# Antibody Fv variants against a DUF2200 domain-containing protein

Target, DUF2200 domain-containing protein: MHRIFTTSFASVYPHYVTKVEGKGRTKAELHEVIEWLTGFDEAALAAHLDAGTTFADFFAAATINPNAALITGSVCGVKVQEVEDPLMRQIRYLDKLVDELAKGRPMAKILRHP

Starting Fv, with heavy (HC) and light (LC) chains each numbered sequentially: VH: QVQLQESGPGLVKPSETLSLTCTVSGFSGSIASWHWVRQAPGKGLEWLGVITYVRSTYYNTPFTSRLTISVDTSKNQFSLKLSSVTAADTAVYYCARRGLGGKIHWGQGTLVTVSS VL: EIVLTQSPDFQSVTPKEKVTITCRASQSVSTMLHWYQQKPDQSPKLLIKHASTLESGIPSRFSGSGSGTDFTLTINSLEAEDAATYYCQQNFQMPWTFGQGTKLEIK

Predicted starting complex, target first:
């Protein structure tokens, strides 16, 4: 079991905020990305952050956007579409979207549609 | 208004299974985790494990082979089973629920003595 | 696993004085560190969540600070009812862990 699976989502969330805000994007845009990917609303996201929900449980509770399968490319030296483990792939989907947000990609291109 | 109550035998023989139930009353929101914590006489708090609302279980390392935590949502109960007990398992056992806003509610605790 | 080490283990204190208890984590826990009070024969009671947020109903003489590996619980103007054992606890990573506890007694 990868150590990230038992790590709280809240432990990483501030790093996502710092990454996107350091590039002139907003926390609201970060939440829009998370919510698009996971199907959570703001109240559910806040509840998981407060409770220290693990990454495994966070993604197990999510209804992953079916267009997440359109997410391709590399993040942290890994091609997201080539990740075999479903949980790790979902985590990499989020990492990829956050990276795109930080790199200034328009929201309309980040939030995949056919 | 969330309340937790531990129930089960106060005396368990060595080598047998310690079995406790925690009954949750009042509103119990859907995003929550249910924990067992124990405290040996005169000692500190020891986290045993958790079952989450998606039925994932996480156990503290010394207990991975002996501990089972389960939940029965129809009865608002969650349970602990600790197999192959010794005198070292004598402790006050607490159940706890962590929910919205990081709020945590504790049971009163129940003393379980392991003795022949 | 993440080890939390509290200091001191025991302290005898005079009412109305300021008390400081520390908790050191073996690796960063960000702000995911919480403080509990436990009086004899009682369940633990949450005082401070997320390093510095006072739980509802807890007197303002309690405060918390820190992030990463070093955390402090402060009791300003200690009262007799504050005699208890205090625990830090992290939920940054499973398994959750508690510090060994700090017992405060009133002189």
């Amino acid at each position: 079991m990868h150590r990230i699976f038992t790590t709280s989502f809240a432990s990483v969330y501030p790093h996502y905020v710092t990454k996107v805000e350091g590039k002139g994007r907003t926390k609201a845009e970060l939440h829009e990305v998370i919510e698009w990917l996971t199907g959570f609303d703001e109240a559910a996201l806040a509840a998981h952050l407060d409770a220290g929900t693990t990454f495994a449980d966070f993604f197990a509770a999510a209804t992953i956007n079916p267009n997440a399968a359109l997410i391709t490319g590399s993040v942290c030296g890994v091609k997201v579409q080539e990740v075999e483990d479903p949980l790790m792939r979902q985590i990499r989907y989020l990492d990829k979207l956050v990276d795109e947000l930080a790199k200034g990609r328009p929201m309309a291109k980040i939030l995949r549609h056919p | 208004q969330v309340q937790l109550q531990e129930s089960g035998p106060g005396l368990v023989k060595p080598s047998e299974t310690l079995s406790l139930t925690c009954t949750v009353s009042g509103f119990s929101g859907s995003i929550a985790s249910w924990h067992w914590v124990r405290q040996a006489p005169g000692k500190g708090l020891e986290w045993l494990g958790v079952i989450t609302y998606v039925r994932s279980t996480y156990y503290n390392t010394p207990f991975t082979s002996r501990l089972t935590i389960s939940v029965d949502t129809s009865k608002n109960q969650f349970s602990l089973k600790l197999s192959s007990v010794t005198a070292a398992d004598t402790a006050v056992y607490y159940c706890a629920r962590r929910g919205l806003g990081g709020k945590i509610h504790w049971g009163q605790g129940t003393l379980v003595t392991v003795s022949s | 696993e993440i080890v939390l080490t509290q200091s001191p283990d025991f302290q005898s204190v005079t009412p109305k004085e300021k008390v400081t208890i520390t908790c050191r984590a073996s690796q960063s826990v960000s702000t995911m560190l919480h403080w509990y009070q436990q009086k004899p024969d009682q369940s633990p009671k949450l005082l401070i969540k997320h390093a510095s947020t006072l739980e509802s109903g807890i007197p303002s003489r309690f405060s918390g600070s820190g992030s990463g590996t070093d955390f402090t619980l402060t009791i300003n103007s200690l009262e007799a009812e504050d005699a208890a054992t205090y625990y830090c606890q992290q939920n940054f990573q499973m398994p959750w862990t508690f510090g060994q506890g700090t017992k405060l007694e009133i002189k």

All structures and outcomes here are computed, not measured, and real binding may differ.

## HC Tyr58→Thr and LC Met94→His

Together, HC Tyr58→Thr in CDR-H2 and LC Met94→His in CDR-L3 are predicted to weaken binding. Both original residues contact target Thr6 and Thr54, and the tyrosine also hydrogen-bonds to target Asp57. Threonine may be too short to reach, but the mutant has no reliable pose and the two effects cannot be separated. The starting Fv remains the working design.

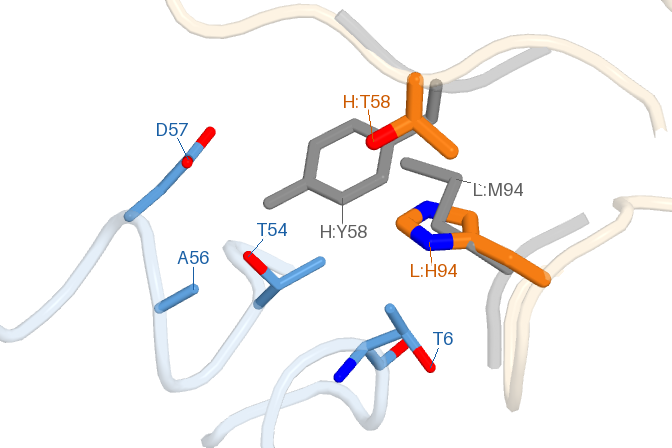
HC Tyr58→Thr and LC Met94→His overlaid on the earlier pose, with old side chains gray, new ones orange, and target Thr6, Thr54 and Asp57 blue. Each close-up shows one of several predicted models, with close polar atoms joined by dashes; the text counts only contacts that most of the models share.

## HC Tyr53→Leu

HC Tyr53→Leu in CDR-H2 scores below the working design. Tyrosine rests against target His48 and Ala61 and hydrogen-bonds to the histidine. Leucine's placement is uncertain, but its branched shape may fit here less well than a flat ring.

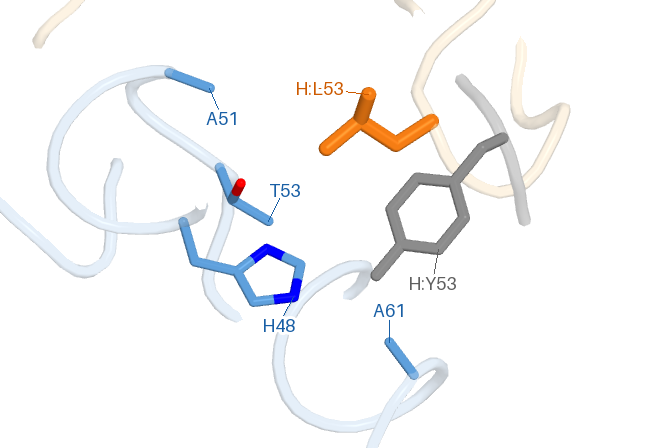
HC Tyr53→Leu beside target His48, Thr53 and Ala61.

## HC Tyr58→Lys

With HC Tyr58→Lys, predicted affinity decreases sharply. Lysine could in principle pair with target Asp57, yet no dependable pose emerges. Charge seems a poor substitute for a rigid ring whose hydroxyl reaches target Thr54 and Asp57.

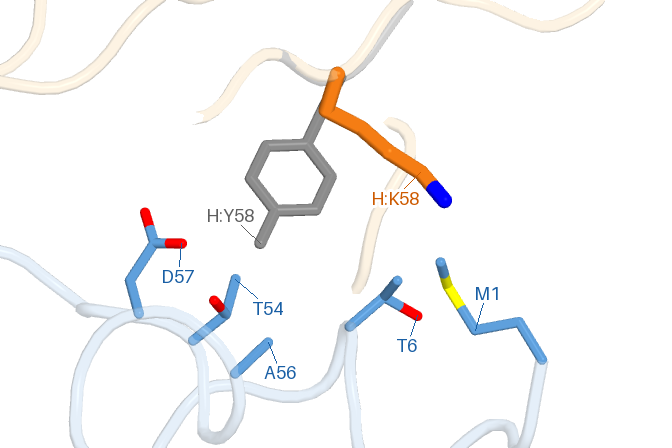
HC Tyr58→Lys overlaid on the earlier pose, near target Thr6, Thr54 and Asp57.

## HC Gly102→Val and LC Phe92→Ser

With HC Gly102→Val in CDR-H3 and LC Phe92→Ser in CDR-L3, the modelled interaction gets much stronger, and both enter the working design. The glycine only grazes target Asp50, and valine makes no consistent contact. Serine gives up phenylalanine's packing against target Ser11 but keeps the backbone hydrogen bonds to target Ser8.

Nearby, LC Ser30 gains packing against target Ser11, and LC Gln93 gains hydrogen bonds to target Thr6. Removing the ring may let these loops settle closer, though neither mutation can be credited alone.

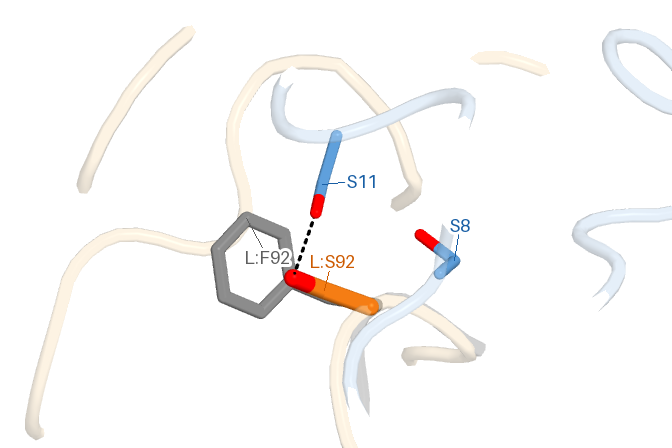
LC Phe92→Ser beside target Ser8 and Ser11.

## HC Val102→Gly and LC Gln93→Glu

The mutant combining HC Val102→Gly with LC Gln93→Glu in CDR-L3 scores far below the working design. Glutamate forms a salt bridge with target Arg3 but loses glutamine's hydrogen bonds to target Thr6 and Thr7. The restored glycine brushes target Asp50, while HC Tyr53 and HC Leu100 lose their packing against target Ala61 and Ala47, respectively.

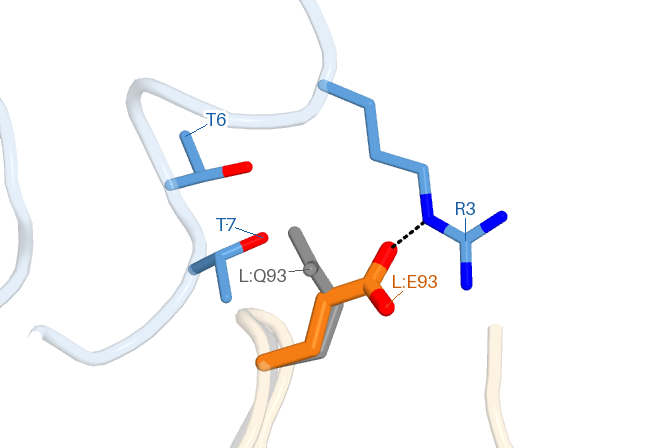
LC Gln93→Glu among target Arg3, Thr6 and Thr7.

## LC Gln93→Glu

For LC Gln93→Glu alone, the predicted effect is strongly negative, even with HC Val102 retained. The new contacts cannot be assigned reliably. Glutamine's amide can donate hydrogen bonds whereas a carboxylate only accepts them, which probably matters beside target Thr6 and Thr7.

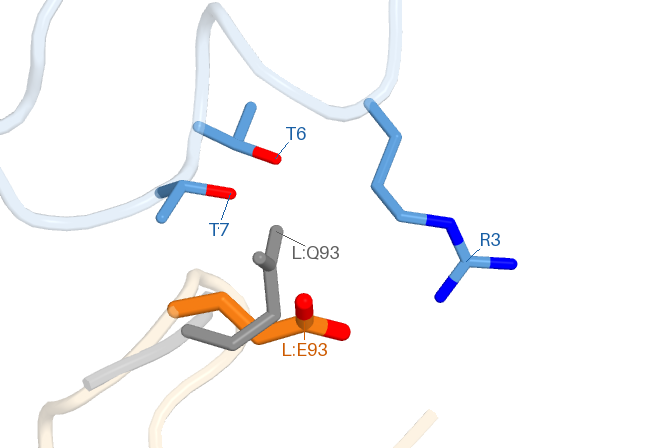
LC Gln93→Glu beside target Arg3, Thr6 and Thr7.

## LC Ser30→Thr and LC Met32→Phe

In CDR-L1, LC Ser30→Thr with LC Met32→Phe is predicted to weaken binding greatly. The serine hydrogen-bonds to the backbone of target Ser11, and the flexible methionine lies against target Ala10 and Ser11. Bulkier, stiffer replacements may crowd this helix, although no trustworthy pose confirms it.

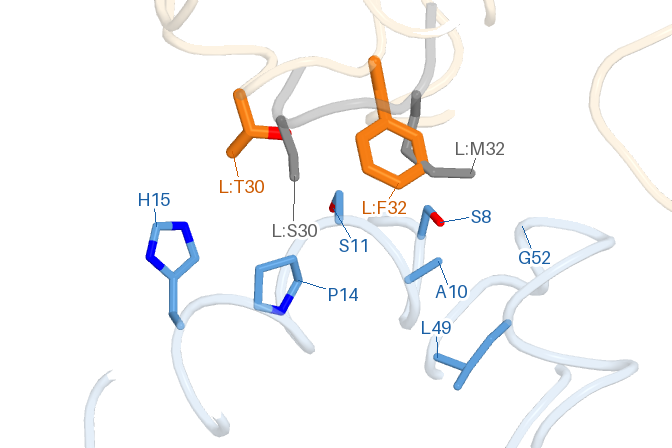
LC Ser30→Thr and LC Met32→Phe near target Ala10, Ser11 and Pro14.

## HC Tyr53→Phe

HC Tyr53→Phe leaves predicted affinity about unchanged. Phenylalanine loses the hydrogen bond to target His48, keeps the packing against target His48 and Ala61, and adds contact with target Thr53. Taken with the leucine mutant, this suggests that the ring matters more than the hydroxyl. The working design keeps tyrosine.

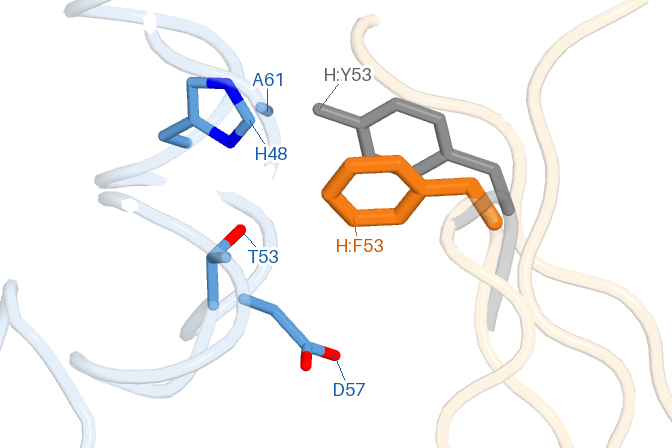
HC Tyr53→Phe beside target His48, Thr53 and Ala61.

## LC Ser92→Tyr

After LC Ser92→Tyr, the modelled interaction gets much weaker. Backbone bonding to target Ser8 survives, the ring meets target Ser11, and LC Met32 picks up target Ser8. However, LC Ser30 stops packing against target Ser11, and LC Gln93 loses its hydrogen bonds to target Thr6. Those contacts are also absent with phenylalanine here, so a ring appears to displace its neighbours.

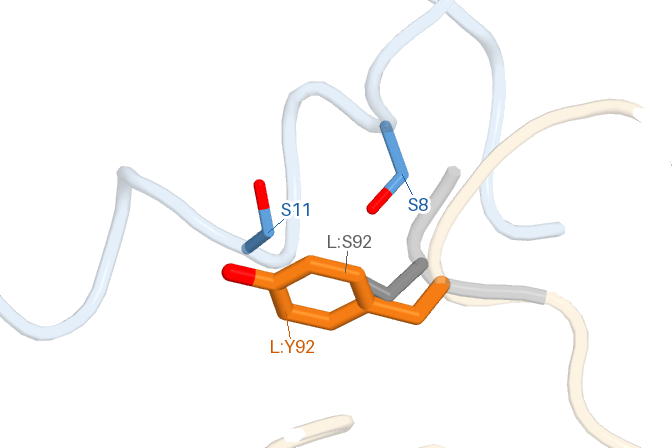
LC Ser92→Tyr beside target Ser8 and Ser11.

## LC Ser30→Thr and LC Ser92→Met

Pairing LC Ser30→Thr with LC Ser92→Met has a strongly negative predicted effect. Methionine leans on target Ser11 but keeps only part of the hydrogen bonding to target Ser8. Threonine loses the bond to the target Ser11 backbone and scarcely reaches that residue. The larger side chains may be competing for limited room.

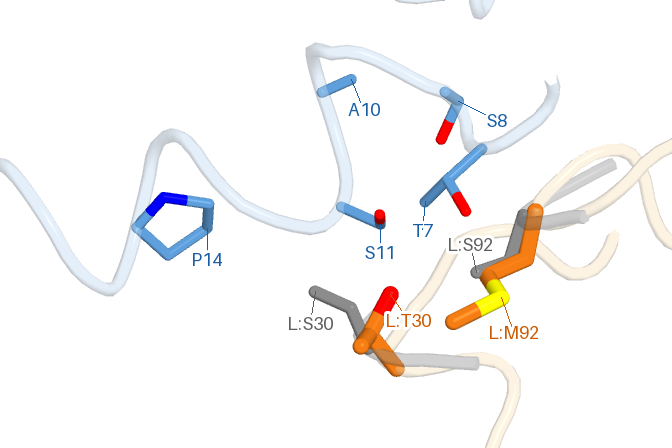
LC Ser30→Thr and LC Ser92→Met near target Ser8, Ala10 and Ser11.

## HC Leu100→Trp and HC Val102→His

When CDR-H3 carries HC Leu100→Trp and HC Val102→His, predicted affinity decreases steeply. Tryptophan sits against target Ala47 as leucine does, and histidine only skims target Asp50. The contacts change too little to explain the drop.

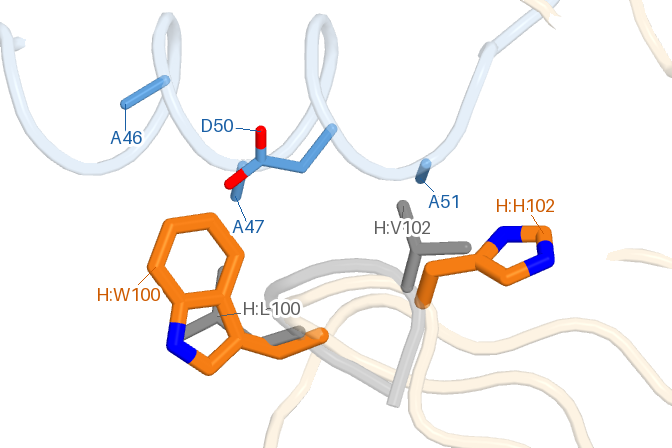
HC Leu100→Trp and HC Val102→His near target Ala47 and Asp50.

## HC Ile31→Pro

HC Ile31→Pro in CDR-H1 is predicted to strengthen binding and joins the working design. Isoleucine has only marginal contact with target Ala47 at this stage, and proline has no lasting contact, so the contacts do not explain the gain. Proline restricts the backbone and may steady the loop.

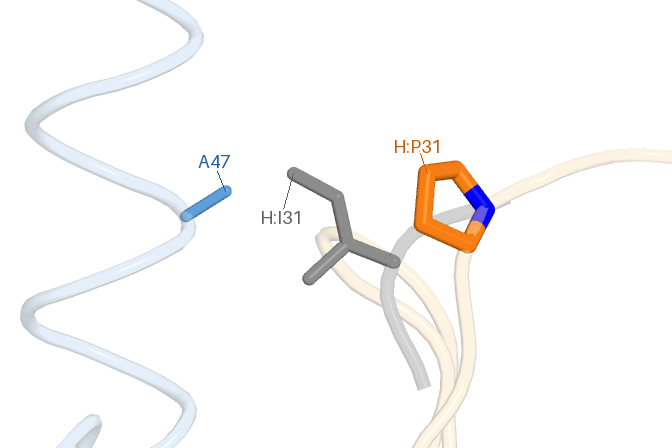
HC Ile31→Pro near target Ala47.

## HC Ser56→Lys and HC Gly101→Tyr

The mutant with HC Ser56→Lys in CDR-H2 and HC Gly101→Tyr in CDR-H3 scores far below the working design. The serine hydrogen-bonds to target Asp57, and the glycine lies just within reach of target Ala47. Either large replacement could crowd the interface, but the pose is too uncertain to tell.

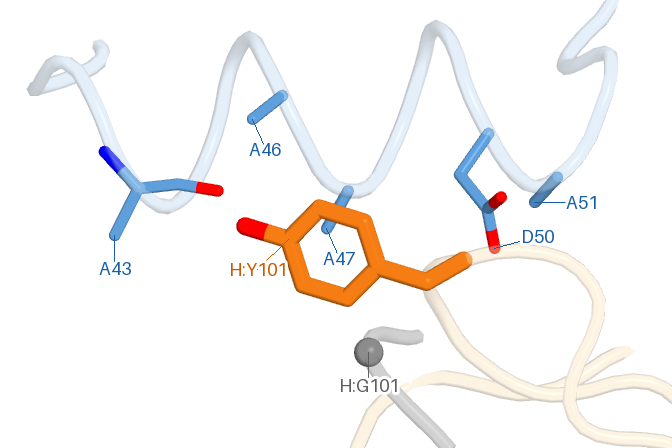
HC Gly101→Tyr overlaid on the earlier pose, near target Ala46, Ala47 and Asp50.

## LC Ser92→Thr

The predicted effect of LC Ser92→Thr is negative. Threonine gains packing against target Ser11 but loses some hydrogen bonding to target Ser8, and LC Ser30 loses its bond to the target Ser11 backbone. Even an added methyl group seems to disturb this region.

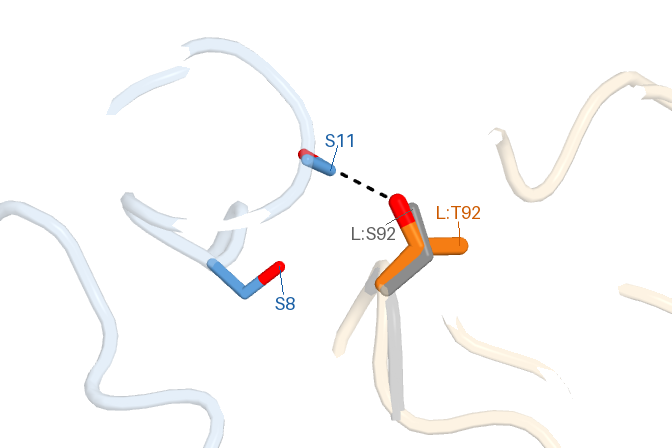
LC Ser92→Thr beside target Ser8 and Ser11.

## HC Tyr53→Arg and HC Tyr58→Phe

HC Tyr53→Arg with HC Tyr58→Phe is predicted to weaken binding severely. Arginine removes the ring facing target His48, and phenylalanine lacks the hydroxyl that bonds to target Thr54 and Asp57. Either loss could contribute, and the mutant cannot be placed with confidence.

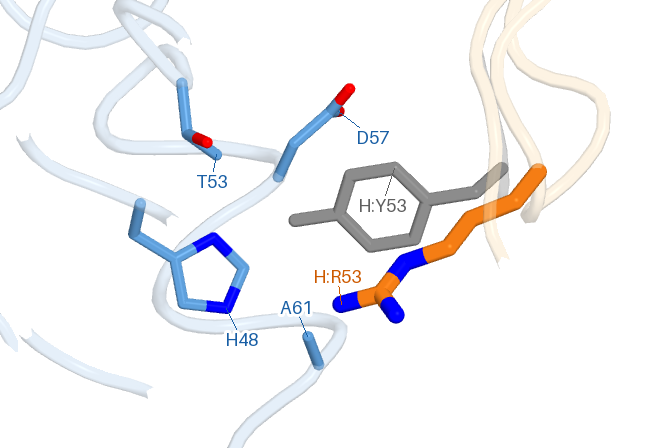
HC Tyr53→Arg overlaid on the earlier pose, near target His48, Thr53 and Ala61.

## HC Tyr53→Trp and LC Ser30→Ala

With HC Tyr53→Trp and LC Ser30→Ala, the modelled interaction gets weaker. Tryptophan still touches target His48 but loses the hydrogen bond to it and the packing against target Thr53 and Ala61. Alanine stays against target Ser11 without a hydroxyl to bond to its backbone. The cost may come from either site.

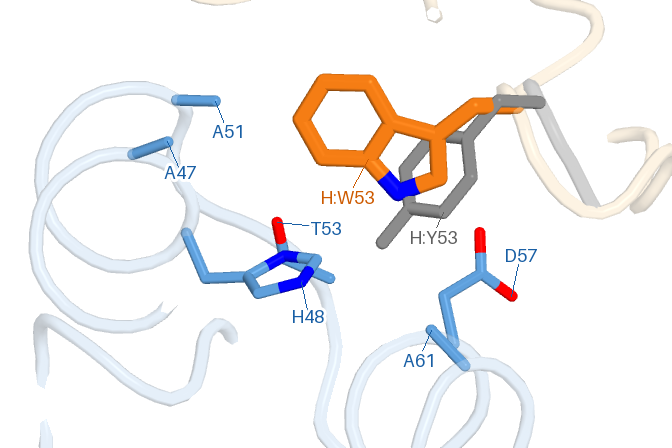
HC Tyr53→Trp beside target His48, Thr53 and Ala61.

## HC Ser56→Ala

For HC Ser56→Ala, predicted affinity decreases greatly. The hydrogen bond to target Asp57 disappears, and HC Tyr58 loses both its hydrogen bond and its packing with target Thr54. The serine hydroxyl probably helps position this stretch of CDR-H2.

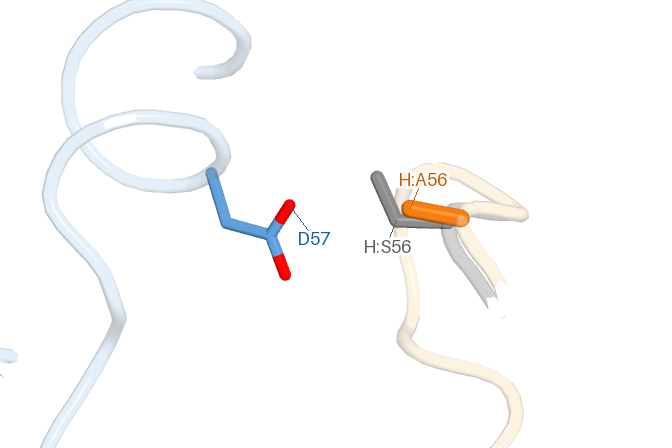
HC Ser56→Ala beside target Asp57.

## HC Ile31→Pro, HC Gly102→Val and LC Phe92→Ser

The working design carrying HC Ile31→Pro, HC Gly102→Val and LC Phe92→Ser is the best of the series. It scores far above the starting Fv, and its interface is predicted with confidence.

Final sequence: VH: QVQLQESGPGLVKPSETLSLTCTVSGFSGSPASWHWVRQAPGKGLEWLGVITYVRSTYYNTPFTSRLTISVDTSKNQFSLKLSSVTAADTAVYYCARRGLGVKIHWGQGTLVTVSS VL: EIVLTQSPDFQSVTPKEKVTITCRASQSVSTMLHWYQQKPDQSPKLLIKHASTLESGIPSRFSGSGSGTDFTLTINSLEAEDAATYYCQQNSQMPWTFGQGTKLEIK

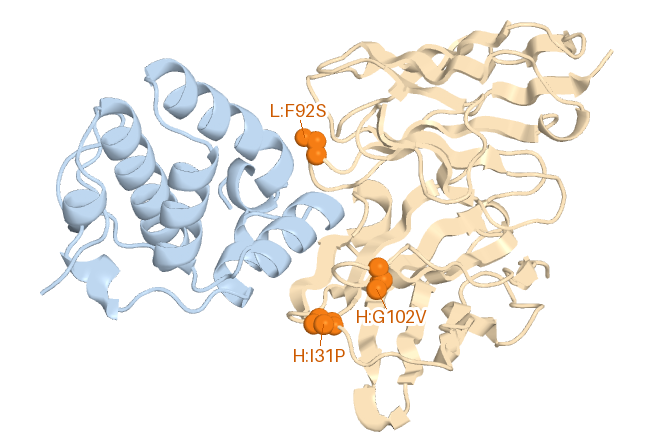
The final complex, with the target pale blue, the Fv pale orange, and side chains that differ from the start as orange spheres.

## What this target wants from a binder

The predictions favor neutral hydroxyls around target Asp57, supplied by HC Thr52, HC Ser56 and HC Tyr58. They also favor tyrosine or phenylalanine at HC 53, against target His48 and Ala61. In the final model, HC Val54 and HC Leu100 cover small nonpolar patches on the target helices. HC Arg98 and LC Lys49 form salt bridges with target Asp50, and LC His50 bonds to its backbone, though no mutant tests these three.

Along target Thr6 to Ser11, the predictions favor close hydrogen bonding over bulk. That means a small serine at LC 92, a neutral amide at LC 93 and probably serine at LC 30, with LC Met32 and LC Met94 providing flexible packing. HC Pro31 is favored without steady target contact, while the separate contribution of HC Val102 is unresolved.

The predictions disfavor enlarging LC Ser92, removing the HC Ser56 hydroxyl or the HC Tyr53 ring, and placing lysine at HC 58 or glutamate at LC 93, despite the opposite charges nearby on the target.